Engineer: The target is a response regulator receiver domain-containing protein from Paucidesulfovibrio.

Target sequence: MNRNEIMILIVDRNPHVREFLGREFRSRGFGICAAGSAEAMRCRLASSTRPDLVILDPDLPPYGEDALLGELCSAHPDLPLVLHGHGVGDYSCPGPGVIELVEKSGRTDALGAAVDRALWRASRRTDAL

Starting minibinder: FEEDLRILEFASILYFASDSPGIKAKSLREIEDVLRAADSPELARRALELWEKYRRLAEAEAQ

Computed backbone of the complex, before any changes:
């Protein structure tokens, strides 16, 4: 895969985070879609233009963080995830899927690197199948 | 300059997106560090504009 064909879904409750990250990753050559709730995320994942990666802040009211992550990993085990939030360092994937953990900061270098790593890791799993 | 401005914008967004004093303090420290290192009156003016933009948006959303 190359960046021109990669679609990222940004899932975050805050519209300004979604807008900022959308601009940031679009400028890096990614296709971008966004969701502000777990319901909107589910609708997006069910669509015919399914994303290649999800950037998720798991703090999506009203749902608990563990329940949302568990749902995603169970329903979409081949979809790489980048958790982007506060205090996310202790999360682990409950299954064989790809997860990267990134602490929210005004600097997005770590997030960009995590996206690249997650896509690379996922492509290696796909090649092995 | 433009990279610093993007950092300042996102840090401002994160400041107003959280109700946690610890997270807000972290965001402020990040803003202060960028402004101090750059030592640029123009960057400081642009940073204030971004801060006020997101402050006003957050106040409107709280009503």
């Amino acid at each position: 895969m190359n960046r021109n064909e990669i679609m990222i879904l940004i899932v975050d409750r805050n519209p300004h985070v979604r807008e900022f990250l959308g601009r940031e990753f679009r400028s890096r050559g990614f296709g971008i879609c966004a969701a502000g709730s777990a319901e909107a995320m589910r609708c997006r994942l069910a669509s015919s233009t399914r994303p290649d990666l999800v950037i998720l802040d798991p703090d999506l009211p009203p749902y608990g963080e563990d329940a949302l992550l568990g749902e995603l990993c169970s329903a979409h085990p081949d979809l790489p995830l980048v958790l982007h939030g506060h205090g996310v360092g202790d999360y682990s994937c409950p299954g064989p899927g790809v997860i990267e953990l990134v602490e929210k900061s005004g600097r997005t270098d770590a997030l960009g690197a995590a996206v690249d790593r997650a896509l690379w890791r996922a492509s290696r799993r796909t090649d092995a199948l | 300059f433009e990279e610093d401005l993007r950092i300042l914008e996102f840090a401002s967004i994160l400041y107003f997106a959280s109700d946690s004093p610890g997270i807000k303090a972290k965001s402020l420290r990040e803003i202060e560090d960028v402004l101090r290192a750059a030592d640029s009156p123009e960057l400081a003016r642009r940073a204030l504009e971004l801060w006020e933009k997101y402050r006003r948006l957050a106040e409107a959303e709280a009503q």

Analyst: All structures and binding outcomes here are predicted rather than measured.

Engineer: What do Ala17Leu and Tyr54Ala do to the binder?

Analyst: Predicted affinity falls. Leu17 keeps alanine's contact with target Asn14 and also reaches His16, but Ala54 gives up tyrosine's packing against that histidine. Binder Lys26 also loses its salt bridge to target Glu103.

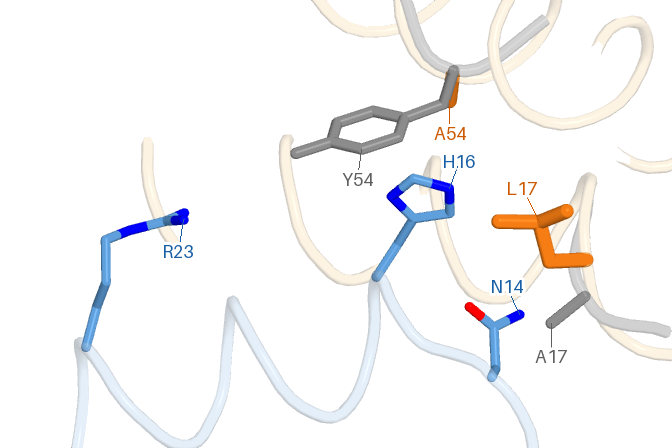
Ala17Leu and Tyr54Ala, old side chains gray and new ones orange, with target Asn14, His16 and Arg23 in blue. These views use one predicted model apiece and draw its polar contacts as dashes; the description keeps to bonds found in a majority of the models.

Engineer: How about Arg6Leu with Val34Asp?

Analyst: They are expected to hurt badly, and the mutant cannot be placed reliably. Arg6, on the first helix, lies against target Phe20 and pairs with Glu24, a salt bridge leucine cannot make. Val34 only grazes target Arg107, though its replacement may contribute.

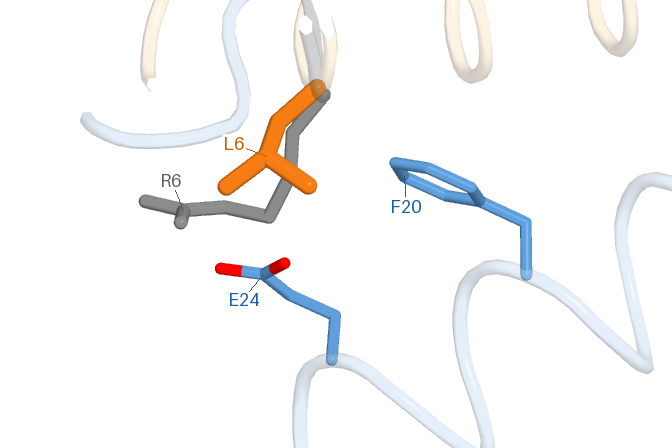
Arg6Leu overlaid on the incumbent's pose, with target Phe20 and Glu24.

Engineer: And Phe10Tyr with Glu30Gly?

Analyst: Predicted affinity drops sharply. Tyr10 keeps phenylalanine's contacts, but Gly30 loses the hydrogen bonds to target Ser105 and the backbone of Gly106 and Arg107. That loss is a plausible cause, though burying tyrosine's hydroxyl could also be costly.

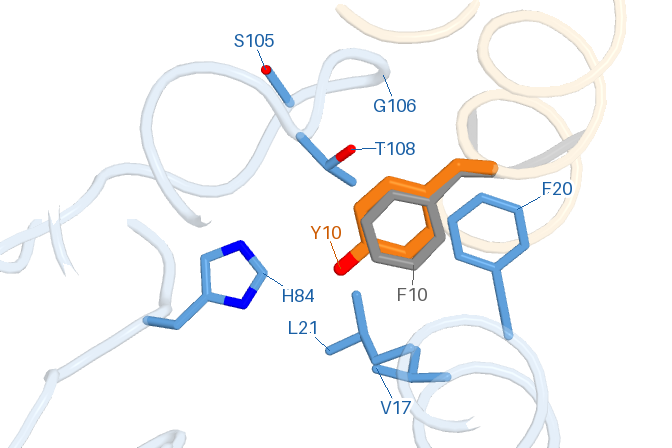
Phe10Tyr among target Val17, Phe20, Leu21 and His84.

Engineer: What if Phe10Tyr comes with Arg6Tyr?

Analyst: A large loss of affinity is predicted, with no dependable binding geometry. Tyr6 cannot replace the salt bridge to target Glu24, and the hydroxyl of Tyr10 may suit its largely nonpolar pocket poorly.

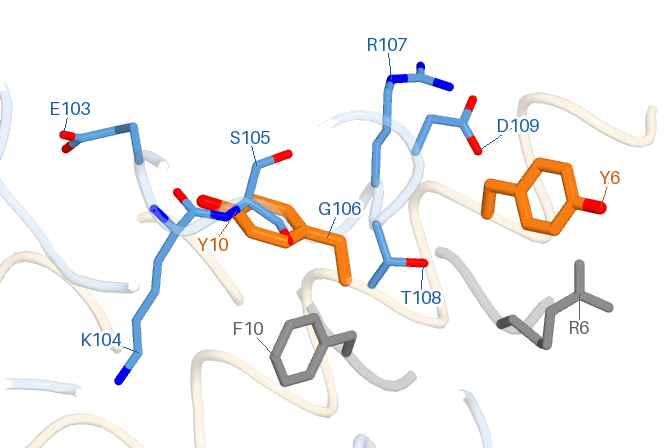
Phe10Tyr and Arg6Tyr overlaid on the incumbent's pose, with target Glu103 through Asp109.

Engineer: What about Glu3Ala and Leu57Pro?

Analyst: That pair is expected to hurt. Ala3 removes a negative charge near target Asp109, but Pro57 hardly reaches target His16, where leucine packed, and binder Glu61 loses its hydrogen bond to that histidine. Proline probably distorts the third helix.

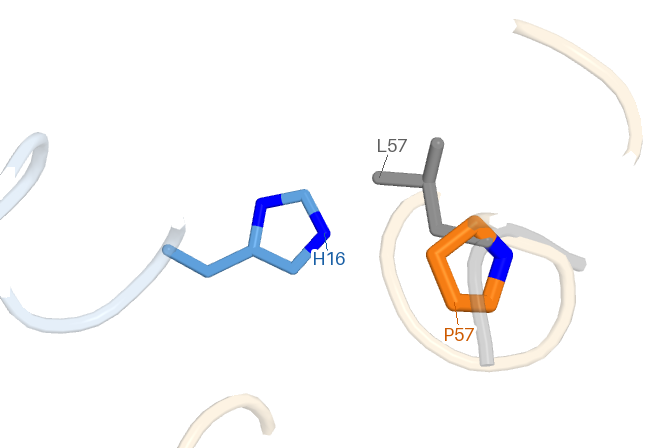
Leu57Pro beside target His16.

Engineer: And Phe10Leu with Leu57Phe?

Analyst: Predicted affinity is about level, so the starting design remains the incumbent. Leu10 keeps target Phe20 and Gly106 but loses the rest of the pocket, including Val17, Leu21 and His84. Phe57 meets target His16 as leucine did. Whether it compensates for the lost packing is unclear.

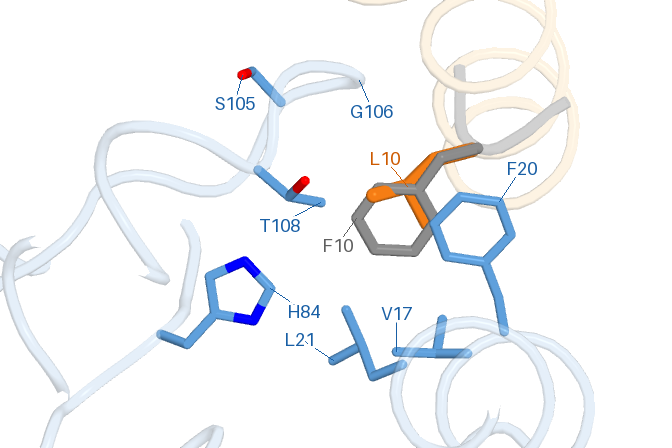
Phe10Leu with target Val17, Phe20, Leu21, His84 and Gly106.

Engineer: How does Phe10Ile with Leu14Asp fare?

Analyst: Predicted affinity falls steeply, and the mutant's placement is uncertain. Leu14 rests against target Lys104 and Ser105, where aspartate may pay a price for shedding water. Branched isoleucine may also fit the phenylalanine pocket poorly.

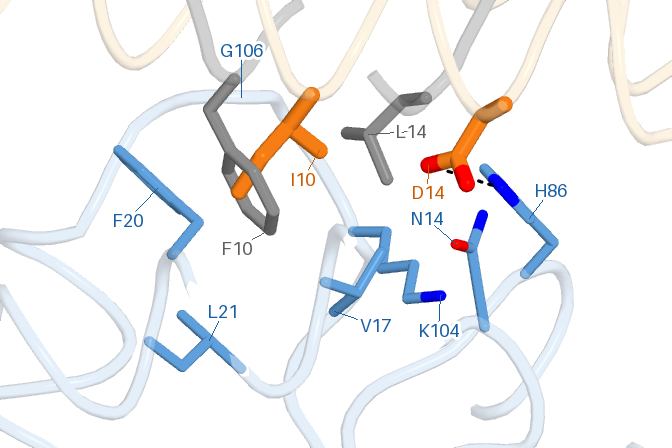
Phe10Ile and Leu14Asp with target Val17, Phe20, Leu21 and Lys104.

Engineer: What happens with Arg6His and Glu30Pro?

Analyst: They are expected to hurt severely, leaving no trustworthy pose. Shorter, mostly neutral histidine is unlikely to keep the salt bridge to target Glu24. Proline cannot reproduce glutamate's hydrogen bonds to the target's Ser105 loop and may bend the second helix.

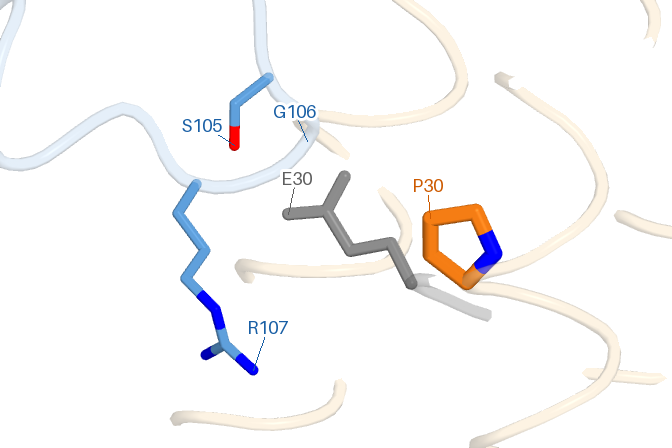
Glu30Pro overlaid on the incumbent's pose, with target Ser105, Gly106 and Arg107.

Engineer: And Ile13Phe with Leu57Asn?

Analyst: Predicted affinity is far lower, with no clear docking arrangement. Ile13 fits against target His16, Val17 and Phe20, where a ring may be too bulky. Asn57 also offers target His16 less nonpolar surface than leucine.

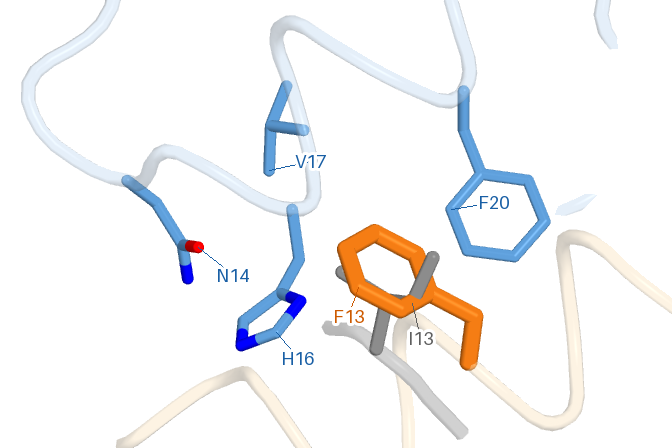
Ile13Phe with target Asn14, His16, Val17 and Phe20.

Engineer: What do Glu3Pro and Glu30Gln do?

Analyst: Predicted affinity rises, making this mutant the incumbent. Pro3 makes no lasting contact but removes the like charge near target Asp109, and a helix's first turn often tolerates proline. Gln30 keeps only the hydrogen bond to target Gly106, and binder Lys26 loses its bond to the backbone of target Lys104. Reduced repulsion may outweigh those losses, but neither substitution is isolated.

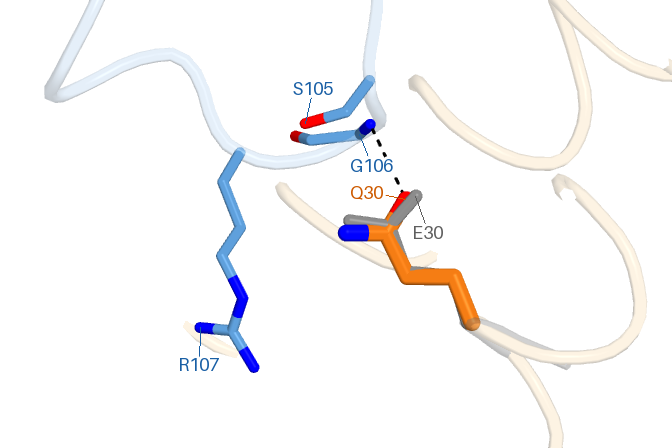
Glu30Gln with target Ser105, Gly106 and Arg107.

Engineer: On that background, what about Ile13Phe and Tyr54Ala?

Analyst: Expect them to hurt greatly; the model finds no convincing placement. Ala54 removes a ring that lies against target His16. Both mutants carrying Phe13 fare very poorly, which suggests crowding against the target helix, though each has another substitution.

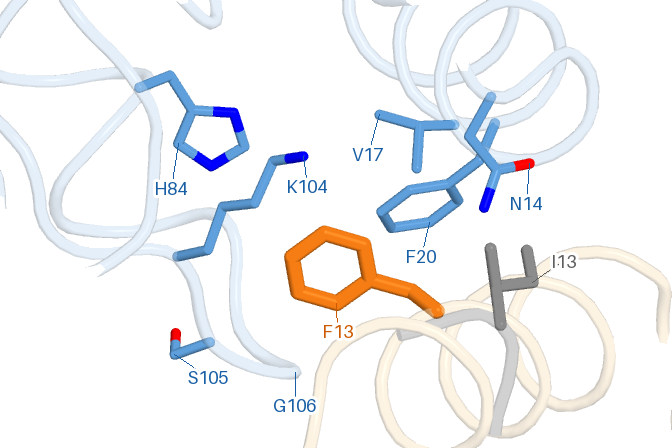
Ile13Phe with target Asn14, Val17, Phe20 and His84.

Engineer: How about Ser27Phe and Leu57Lys?

Analyst: They are expected to help, and both join the incumbent. Ser27 has no stable contact, whereas Phe27 lies against target His86, Lys104 and Ser105. Binder Gln30 gains a hydrogen bond to that serine, and Lys57 preserves the packing against target His16. The newly covered surface is a likely reason, though lysine may contribute.

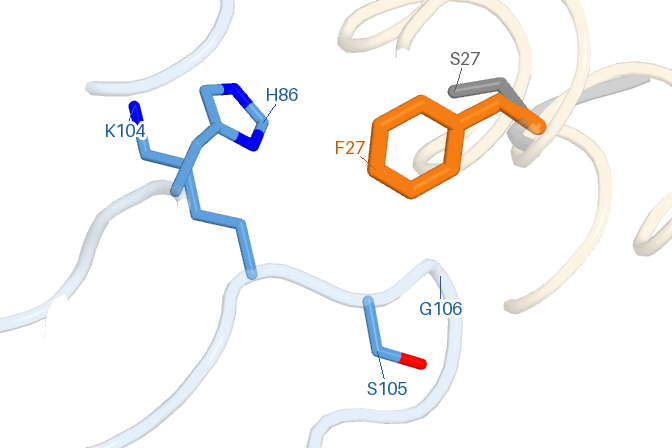
Ser27Phe with target His86, Lys104, Ser105 and Gly106.

Engineer: And Phe10Glu with Phe27Asn?

Analyst: Predicted affinity plunges, and the pose is unresolved. Glu10 would bring a charge into the pocket lined by target Val17, Phe20 and Leu21, while Asn27 removes the ring covering target His86 and Lys104. Both plausibly cost nonpolar packing.

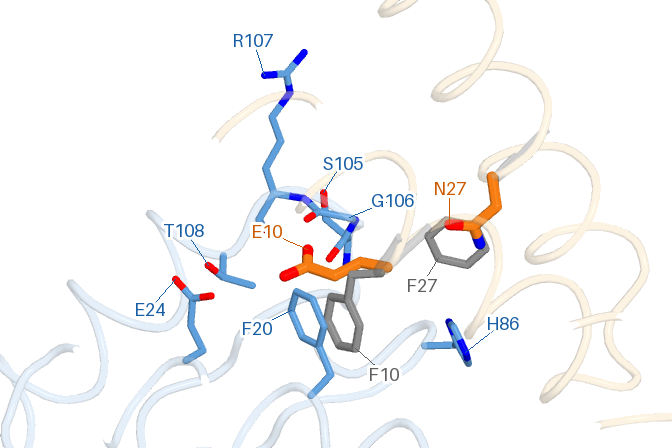
Phe10Glu and Phe27Asn overlaid on the incumbent's pose, with target Phe20, His86 and Ser105.

Engineer: What about Leu8Ala and Asp39Gly?

Analyst: Predicted affinity rises, and this mutant becomes the incumbent. Position 8 is in the first helix and position 39 in a loop. Neither steadily touches the target before or after, so the contacts do not explain the gain.

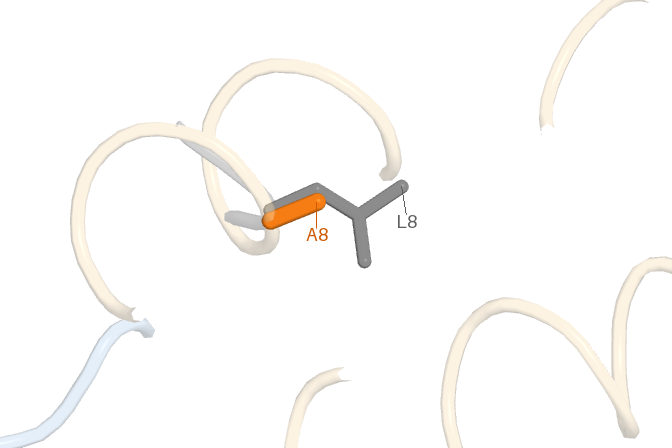
Leu8Ala, with no target residue near enough to draw.

Engineer: How does Phe10Leu fare with Lys26Asn?

Analyst: The pair is expected to hurt heavily, and no reliable complex emerges. Lys26 forms a salt bridge with target Glu103 and a hydrogen bond to the Lys104 backbone. Since Leu10 is tolerated alongside Phe57, suspicion falls on the short, neutral Asn26, or on weakening both sites together.

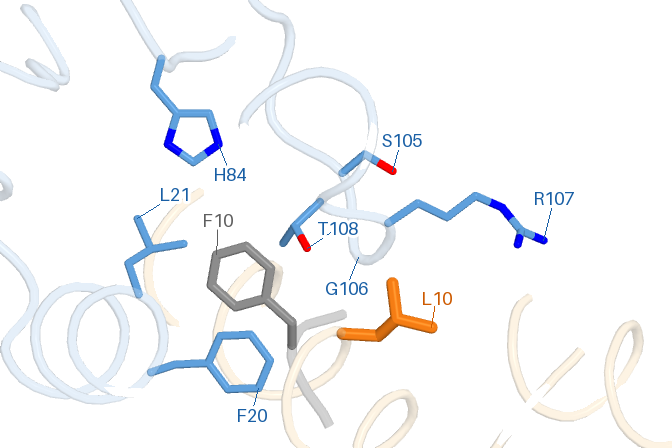
Phe10Leu overlaid on the incumbent's pose, with target Phe20, Leu21 and His84.

Engineer: And Ile23Ser with Gln30Arg?

Analyst: Predicted affinity falls. Ser23 only brushes target His86, where isoleucine packed. Arg30 bonds to the backbone of target Ser105 and lies against Arg107, but loses the Gly106 bond and brings positive charges together. Binder Ile7 and Leu14 also lose some contact with that loop, so repulsion and looser packing may both matter.

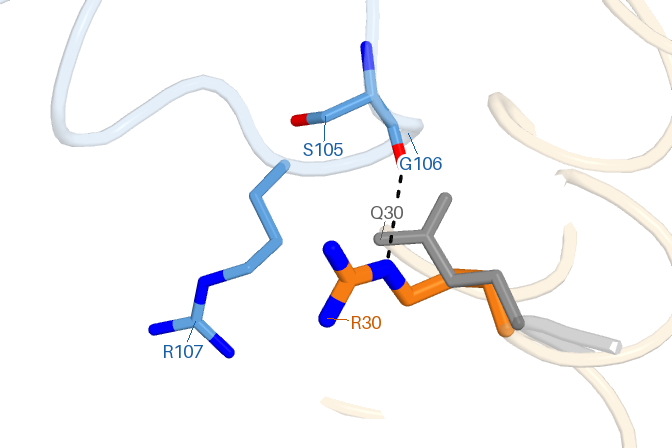
Gln30Arg with target Ser105, Gly106 and Arg107.

Engineer: Which design comes out best overall?

Analyst: The incumbent carrying Glu3Pro, Leu8Ala, Ser27Phe, Glu30Gln, Asp39Gly and Leu57Lys. Its predicted affinity is far above the starting design's, and its interface is modelled with confidence.

Final sequence: FEPDLRIAEFASILYFASDSPGIKAKFLRQIEDVLRAAGSPELARRALELWEKYRRKAEAEAQ

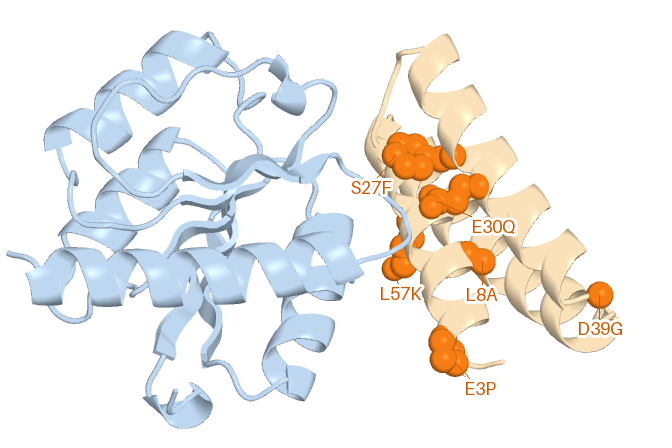
The final complex, target pale blue and binder pale orange, with substituted side chains as orange spheres.

Engineer: What does this target want from a binder?

Analyst: The predictions favor a nonpolar center on the first helix: Phe10 in the pocket around target Val17, Phe20, Leu21 and His84, flanked by binder Ile7, Ile13 and Leu14. On the second helix, they favor Ile23 and an aromatic ring at position 27 against target His86.

Around that center, they favor Arg6 pairing with target Glu24, Lys26 pairing with target Glu103, and a hydrogen-bonding side chain such as Gln30 facing the target's Ser105 loop. Binder Tyr54, Lys57 and Glu61 surround target His16, and leucine or phenylalanine also packs there from position 57.

Because the substitutions come in pairs, individual preferences are inferred. The predictions argue against acidic residues at binder positions 10 and 14, extra bulk at 13, glycine at 30, proline within the body of a helix, loss of either salt bridge, and like charges beside target Arg107 or Asp109.